Q: The target is an S-adenosylmethionine-dependent methyltransferase from Halobacteria.

Target sequence: MSMGSDSDSDSDTDSGSGPGTGSGSDATSDSDTTSTFQSRSGLESESAQEFYGRWARLYDLIARRTPGIARLRRRAAAACRLERGDTVVEMGCGTGANLPYLREQVGPEGTVIGVDFTRPVLERARAMVADRGYENVHVVRGDATEPPFAAVADGAAGTETGDDKDADEADIDALLATFVVGMLDDPVGAVDDWCDLVGPGGHVVLANAARCDDNRWYSFLVNAVFRAIVVLSTPPTTKLRYESEPHLRLDERIDAAHTRLRENSRAVADETHVFGVVRLTGGELPTDTK

Starting minibinder sequence: MVIEFPENEDGKKFVAELGKLLVDLLEVSGLNVEEAVKKALDIDPSLLKIDKKTYEKMKEELRKLIEKYKDDPELKKGLEIFLKAVEELEKEAQ

The two are predicted to dock like this:
């Protein structure tokens, strides 16, 4: 997807290299996910499934092997303030790197729900969940801005096919989103919707790239790693090069999301991780606003 | 674009570990360093705006790290690949 999916996202194509991302759920669509893959002659012999499989492995390497990332994921799960038996949702779960940390917090009696639109990363997340024998971790395909809570509200069965239920009845204690908000057209609206989904007294946690500063060594390296992710996960046919200053747009979207979470919260925890290149904001929602 | 290189041991180790990650990414992608740099420039031409002073500083610091970690083959290999990527990027910027 190389970007895939039906999105020309200007950020972490990442999950979305598939047409735009989101999802190129329909590989046969005239939105051209399959027919627009063009590359050097050697790559033209490769099926779209083989390409997206490699992309998902690259994504997973970065998600799990970036120096300092394991500590970040542990701290992000802790910032959710989960108790045994709680229900937690992760928006943009990718290959599921956060899910084991969330599962550890809620225990076998709780519920963990990972939502992602990009099928190749979801397939890896599902495989990891099955391999670990988790019965209370559910991975569902969905848009982070339109959560499919009907399927997760029935999650006790663990086999739901995504039938929708009235999301207003979901009992979600915390929500985590890492490296997602920079890809959203309306990050402020998404944060508001997520806070409404969690409701009074719950917790929402965001982790995203820290604001870059050209006179610090890690701003270049963060941008280089980010660009390497984009380069290695992007099909040759995507339009990502139209971003003239992608890091500036990413910073604005991330700042807007973190600021809005702080505005919605009665108590806030801000942390910096991964040697200063990731900001983590945890917000406790007011108890009397619903 | 002006970049300060890390002075503390944790920051130096972080740079070396990024080199190892870069090696892994290149192996899985099937790209060599030259191909990866050219693709990065196609996606983000602003990398051409890195000034010559910054390239020289990056190369100097990476060479110091290569010597520092010469007895650790995986860290050394990663740093050498990182240096090669910087050299290729500088070449394309000229």
């Amino acid at each position: 997807m190389s970007m895939g999916s039906d999105s020309d996202s200007d950020s972490d194509t990442d999950s979305g290299s598939g047409p735009g991302t989101g999802s190129g759920s329909d590989a046969t669509s005239d939105s051209d996910t399959t027919s627009t893959f063009q590359s050097r002659s050697g790559l033209e012999s490769e099926s779209a499934q083989e390409f997206y499989g490699r992309w998902a492995r690259l994504y997973d390497l970065i998600a799990r092997r970036t120096p300092g990332i394991a500590r970040l994921r542990r701290r992000a799960a802790a910032a959710c303030r989960l108790e045994r038996g709680d229900t937690v949702v992760e928006m943009g779960c990718g290959t599921g790197a956060n899910l084991p940390y969330l599962r550890e917090q809620v225990g076998p009696e709780g519920t963990v729900i990972g939502v992602d639109f990009t099928r190749p990363v979801l397939e890896r997340a599902r495989a990891m969940v099955a391999d670990r024998g988790y019965e209370n971790v559910h991975v569902v395909r969905g848009d982070a801005t339109e959560p499919p809570f009907a399927a997760v509200a029935d999650g006790a069965a663990g086999t739901e096919t995504g039938d929708d239920k009235d999301a207003d009845e979901a009992d979600i204690d915390a929500l985590l989103a890492t490296f997602v908000v920079g890809m959203l057209d309306d990050p402020v609206g998404a944060v508001d919707d997520w806070c409404d989904l969690v409701g009074p007294g719950g917790h929402v946690v965001l982790a995203n790239a820290a604001r870059c500063d050209d006179n610090r060594w890690y701003s270049f390296l963060v941008n280089a790693v980010f660009r390497a992710i984009v380069v290695l996960s992007t099909p040759p046919t995507t339009k990502l090069r139209y971003e003239s200053e992608p890091h500036l747009r990413l910073d604005e979207r991330i700042d807007a999301a973190h600021t809005r979470l702080r505005e919605n919260s009665r108590a806030v925890a801000d942390e910096t991780h991964v040697f200063g290149v990731v900001r983590l904001t945890g917000g406790e929602l007011p108890t009397d606003t619903k | 674009m002006v970049i300060e290189f890390p002075e503390n041991e944790d920051g130096k180790k972080f740079v070396a570990e990024l080199g190892k990650l870069l090696v892994d990414l290149l192996e899985v992608s099937g790209l060599n360093v030259e191909e990866a740099v050219k693709k990065a420039l196609d996606i983000d031409p602003s990398l051409l705006k890195i000034d010559k002073k910054t390239y020289e500083k990056m190369k100097e610091e990476l060479r110091k790290l290569i010597e520092k970690y010469k007895d650790d083959p995986e860290l050394k290999k990663g740093l050498e690949i990182f240096l090669k990527a910087v050299e290729e990027l500088e070449k394309e910027a000229q």

A: All structures and changes in binding described here are predictions, not measurements.

Q: What happens with Glu4→Phe in the binder's opening loop and Ser29→Asp in helix 1?

A: This mutant is predicted to weaken binding greatly. Originally, Glu4 forms a backbone hydrogen bond with target Trp217, and Ser29 rests against target Leu58. The mutant has no reliable bound structure, and the damage cannot be assigned to either substitution. The starting design remains the running best.

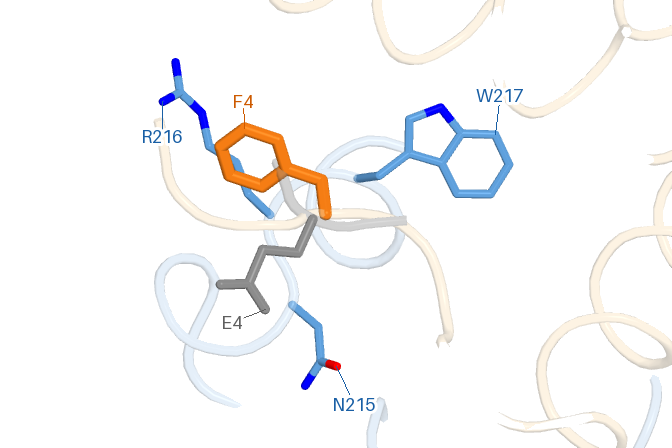
Binder Glu4→Phe near target Asn215, Arg216 and Trp217, with the old side chain gray, the new one orange and target residues blue. Each close-up shows one of several predicted models, with close polar atoms joined by dashes; the discussion ignores those that don't recur across predictions.

Q: And Val28→Thr in helix 1?

A: It is predicted to be neutral and is not kept. Both side chains touch target Leu58 and Leu61, probably because threonine preserves valine's size and branched shape.

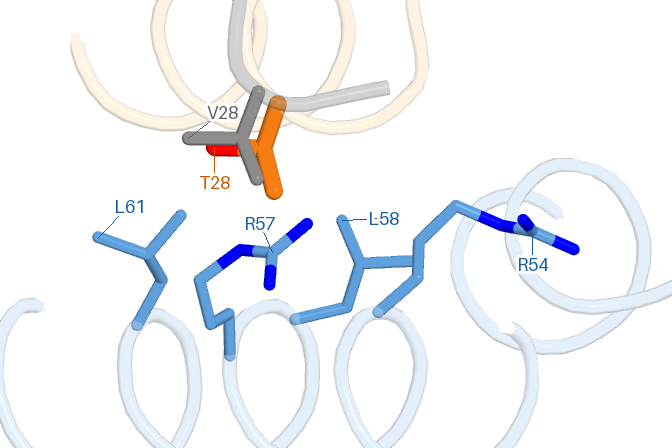
Binder Val28→Thr beside target Arg57, Leu58 and Leu61.

Q: What about Leu25→His in helix 1 with Met58→Phe in helix 3?

A: The pair is predicted to be highly deleterious. Binder Leu25 lies against target Leu58 and Ile62, while binder Met58 has no consistent partner. Polar histidine may suit that hydrophobic patch poorly, but the mutant cannot be placed with confidence, and either substitution could be responsible.

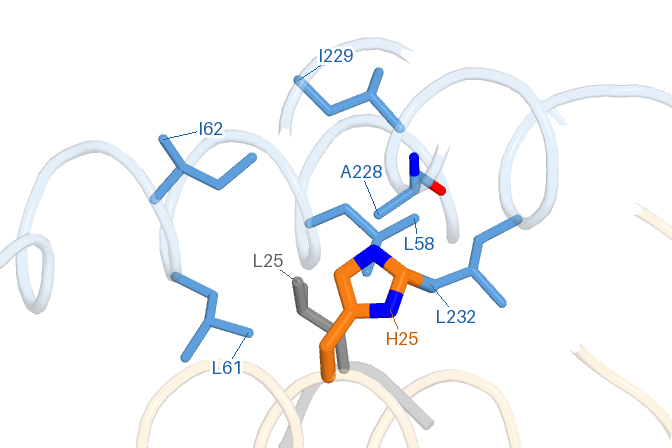
Binder Leu25→His near target Leu58, Ile62 and Leu232.

Q: How does Leu21→Lys in helix 1 fare with the loop substitutions Glu4→His and Leu47→Asp?

A: Together they are predicted to be severely damaging. Beforehand, Leu21 touches target Thr66, Glu4 bonds to target Trp217, and Leu47 makes no lasting contact. No credible complex emerges afterward. Replacing two leucines with charged residues could disrupt the interface or the binder's own fold.

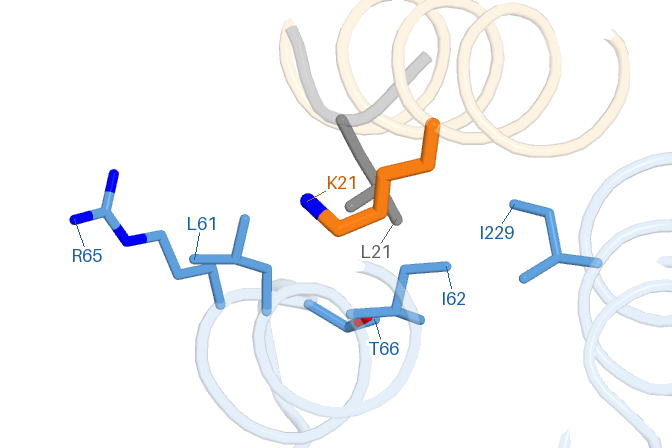
Binder Leu21→Lys near target Ile62, Arg65 and Thr66.

Q: What does Glu35→Arg in helix 2 do?

A: The charge reversal is predicted to be tolerated, with no advantage, so the running best stands. Neither residue steadily engages the target, which may explain the indifference despite added contacts elsewhere.

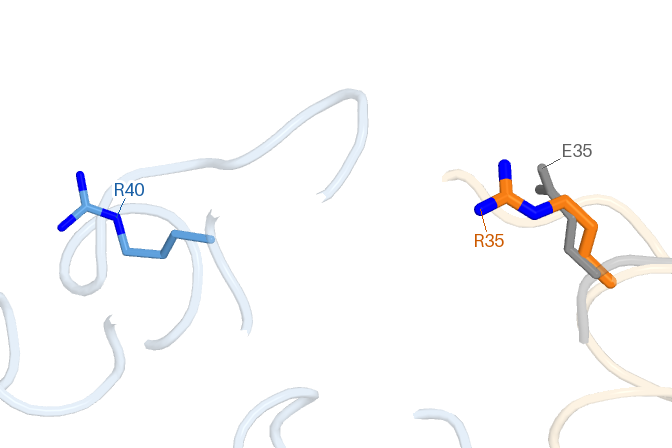
Binder Glu35→Arg with target Arg40.

Q: And Phe14→Leu with Ser29→Lys, both in helix 1?

A: They are predicted to weaken binding sharply, leaving the binder's placement uncertain. Phe14 originally spans target Pro67, Val274 and Phe275, which a smaller leucine may cover less well. Alternatively, a long, charged lysine may fit badly where Ser29 meets target Leu58.

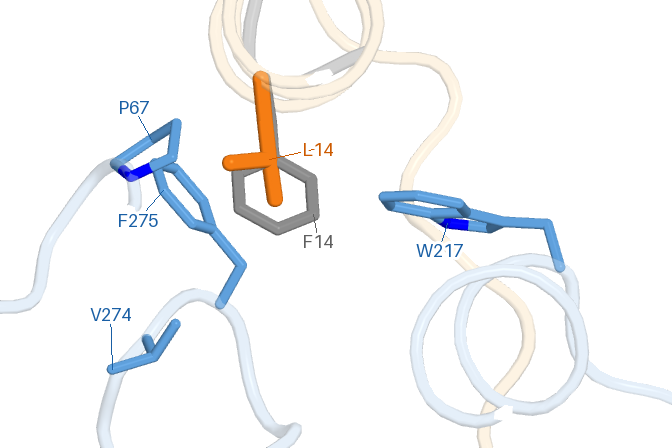
Binder Phe14→Leu, overlaid on the earlier design's pose, near target Pro67, Val274 and Phe275.

Q: What about Val15→Thr in helix 1, with Glu35→Phe and Leu47→Gln?

A: This combination is predicted to be strongly deleterious. Of the original residues, only Val15 consistently touches the target, at Trp217. A hydroxyl there may be unwelcome, but there is no dependable model of the complex, and the other substitutions may contribute.

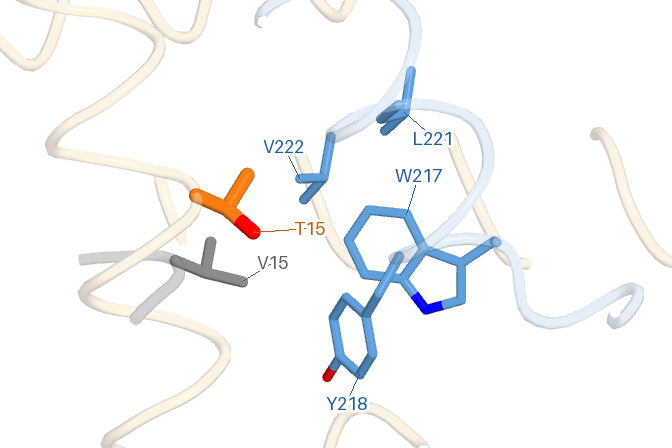
Binder Val15→Thr near target Trp217, Tyr218 and Leu221.

Q: How about Asn8→Asp in the opening loop with Ile43→Lys in helix 2?

A: The pair is predicted to be beneficial, and both enter the running best. Asn8 has no steady partner, whereas Asp8 forms a salt bridge with target Arg216 and both hydrogen-bonds to and leans against target Tyr218. Lys43 retains isoleucine's contact with target Val231. Binder Val15 also shifts from target Trp217 to Tyr218. The new charge pairing is a plausible cause, though it is not isolated.

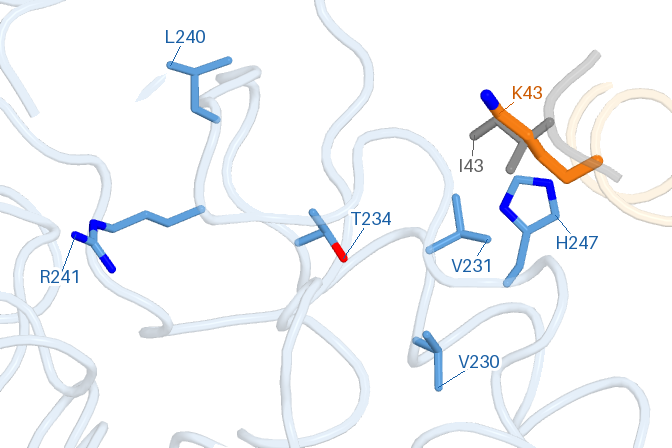
Binder Ile43→Lys near target Val231, Arg241 and His247.

Q: On that background, what does Val15→Tyr do?

A: It is predicted to be very damaging. Valine sits against target Tyr218, but with tyrosine no convincing bound arrangement appears. The site probably needs a compact hydrophobic side chain and lacks room for a ring.

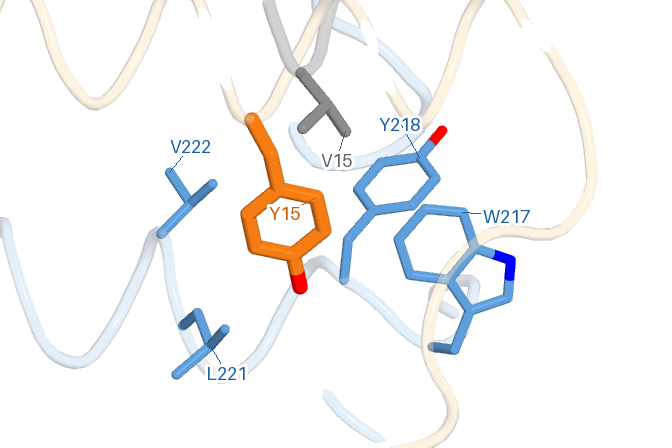
Binder Val15→Tyr near target Tyr218, Leu221 and Val222.

Q: And Leu21→Phe?

A: This substitution is predicted to strengthen binding and is carried forward. In the running best, Leu21 touches target Leu61. Phenylalanine keeps that contact and extends to target Ile62, Arg65, Thr66 and Pro67. Its broad, nonpolar ring seems to fill the space where the target helix gives way to a loop.

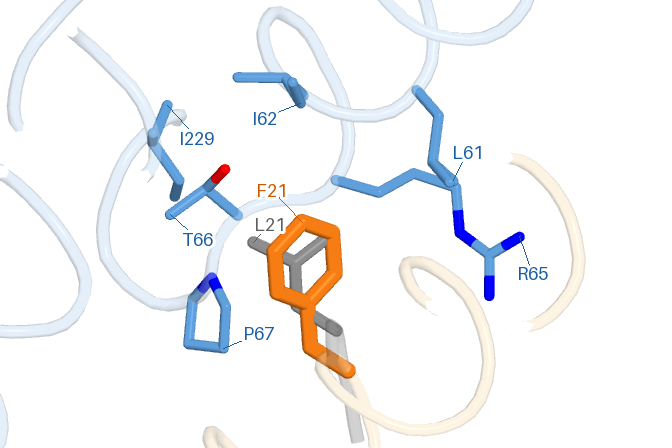
Binder Leu21→Phe among target Leu61, Ile62, Arg65, Thr66 and Pro67.

Q: What comes of Val2→Glu and Ile50→Phe in loops, plus Leu41→Val in helix 2?

A: The mutant is predicted to be advantageous and becomes the running best. Phe50 reaches target Phe220, which Ile50 no longer steadily touches. Glu2 only grazes target Asn215, losing valine's backbone hydrogen bond, and position 41 stays out of contact. Elsewhere, binder Lys43 gains hydrogen bonds to the backbone of target Arg241 and Glu243. Aromatic packing may help, but no substitution can take sole credit.

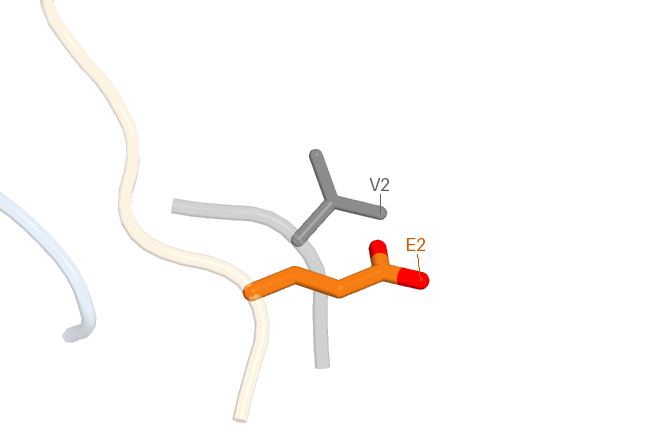
Binder Val2→Glu, with the old binder overlaid on the new pose and no target residue close enough to draw.

Q: What about Leu25→Ile with Glu61→Ser in helix 3?

A: They are predicted to weaken binding substantially. Ile25 keeps target Leu58 but trades target Ile62 and Leu232 for Leu61 and Ile229. Binder Ser61 loses glutamate's contact with target Trp217, and binder Asp8 loses its salt bridge and hydrogen bond. Either the altered branching or the shortened side chain might unsettle the fit.

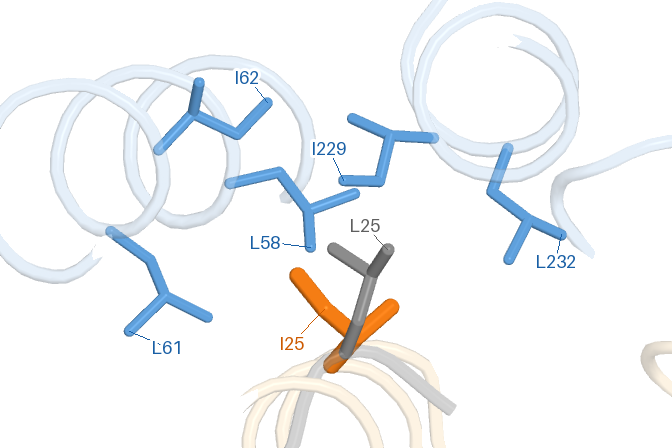
Binder Leu25→Ile among target Leu58, Leu61, Ile62, Ile229 and Leu232.

Q: And Ile3→Tyr in the opening loop with Asp10→Trp in helix 1?

A: These are predicted to be highly damaging. Ile3 nestles against target Trp217, while Asp10 just brushes target Phe275. Larger rings could crowd either site, although the mutant yields no trustworthy structure to show it.

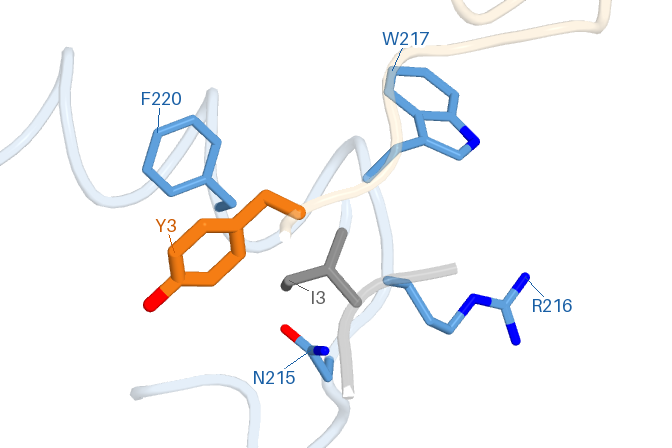
Binder Ile3→Tyr near target Trp217 and Phe220.

Q: What does Glu2→Arg do?

A: It is predicted to be neutral, so Glu2 stays. Arg2 turns a glancing contact with target Asn215 into a backbone hydrogen bond. Valine also makes that bond, which apparently adds little.

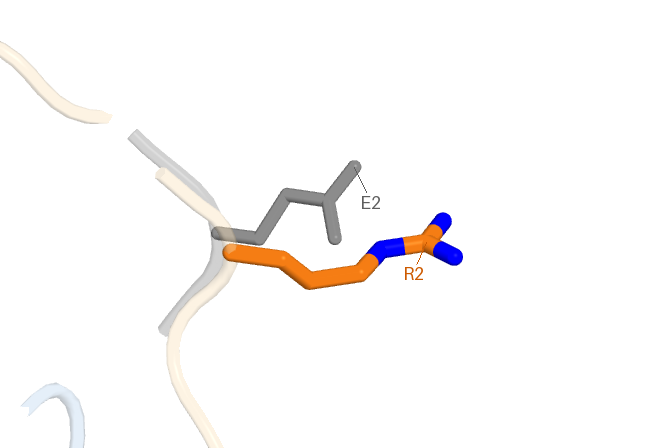
Binder Glu2→Arg, with no target residue close enough to draw.

Q: How does Val28→Leu fare?

A: Leucine is predicted to be severely deleterious. Val28 fits against target Arg57, Leu58 and Leu61, whereas the mutant has no well-defined position on the target. Given the tolerance for threonine, small size and branching near the backbone seem to matter more than hydrophobicity.

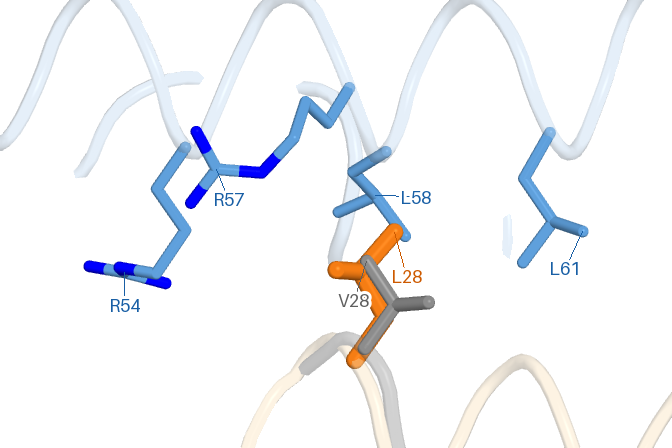
Binder Val28→Leu beside target Arg57, Leu58 and Leu61.

Q: What about Asp8→Asn with Tyr69→Asn in helix 3?

A: This pair is predicted to weaken binding greatly. Uncharged Asn8 loses the contacts with target Arg216 and Tyr218, consistent with a role for aspartate's charge. Position 69 has no steady target contact either way, but removing its ring could affect the binder's fold.

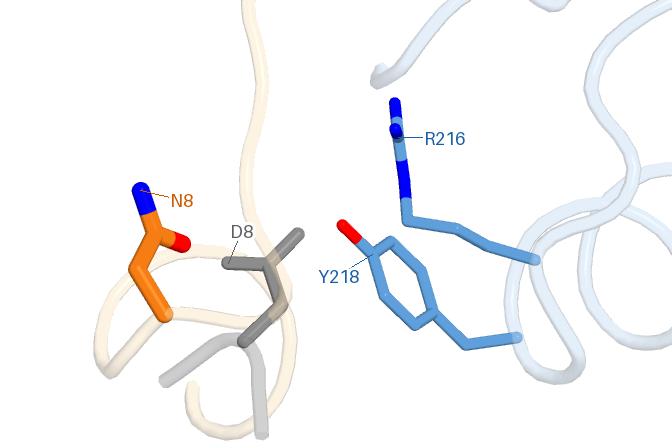
Binder Asp8→Asn beside target Arg216 and Tyr218.

Q: And Val15→Ala and Glu17→Gln in helix 1, with Leu65→Asp in helix 3?

A: The mutant is predicted to be strongly deleterious. Alanine scarcely reaches valine's partner, target Tyr218, and binder Asp65 loses leucine's contact with target Trp217. Position 17 skims target Pro67 in both designs. Lost hydrophobic packing is a likely explanation, though the individual effects are unresolved.

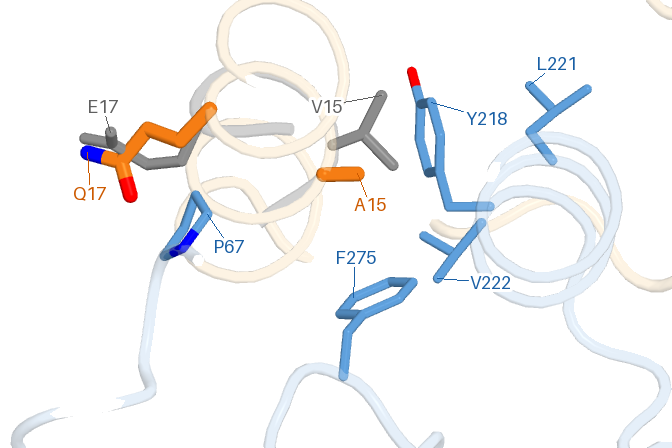
Binder Val15→Ala and Glu17→Gln near target Pro67, Tyr218 and Phe275.

Q: Which design is best overall?

A: It carries Val2→Glu, Asn8→Asp, Leu21→Phe, Leu41→Val, Ile43→Lys and Ile50→Phe. Together these are predicted to strengthen binding greatly over the start, with a confidently modelled interface.

Final sequence: MEIEFPEDEDGKKFVAELGKFLVDLLEVSGLNVEEAVKKAVDKDPSLLKFDKKTYEKMKEELRKLIEKYKDDPELKKGLEIFLKAVEELEKEAQ

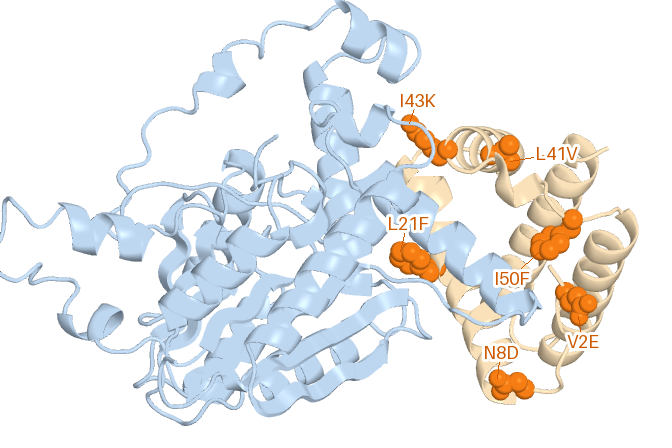
The final complex, with the target pale blue, the binder pale orange and side chains that differ from the start as orange spheres.

Q: What does this target want from a binder?

A: The predictions favor a closely fitted hydrophobic face on helix 1. Binder Phe14 and Phe21 cover the area around target Pro67, Leu18 meets target Val222 and Val225, and Leu25 meets target Leu58 and Ile62. Binder positions 15 and 28 suit compact, branched side chains. Of the retained substitutions, only Leu21→Phe shows its predicted benefit in isolation.

Around that face, the models favor covering target Trp217 with binder Ile3, Glu61 and Leu65, alongside the backbone bond from Glu4, and meeting target Phe220 with a ring at position 50. The favored polar anchors are binder Asp8 against target Arg216 and Tyr218, Lys43 against the target backbone, and Asp24 and Asp44 paired with target Arg65 and Arg227. Binder positions 2 and 35 tolerate charge reversal.

The clearest thing to avoid is extra bulk at binder positions 15 and 28. Less certainly, since the evidence comes from combined substitutions, the predictions disfavor shrinking binder Phe14 or Val15, removing Asp8's charge, or making binder positions 21, 25 and 65 polar.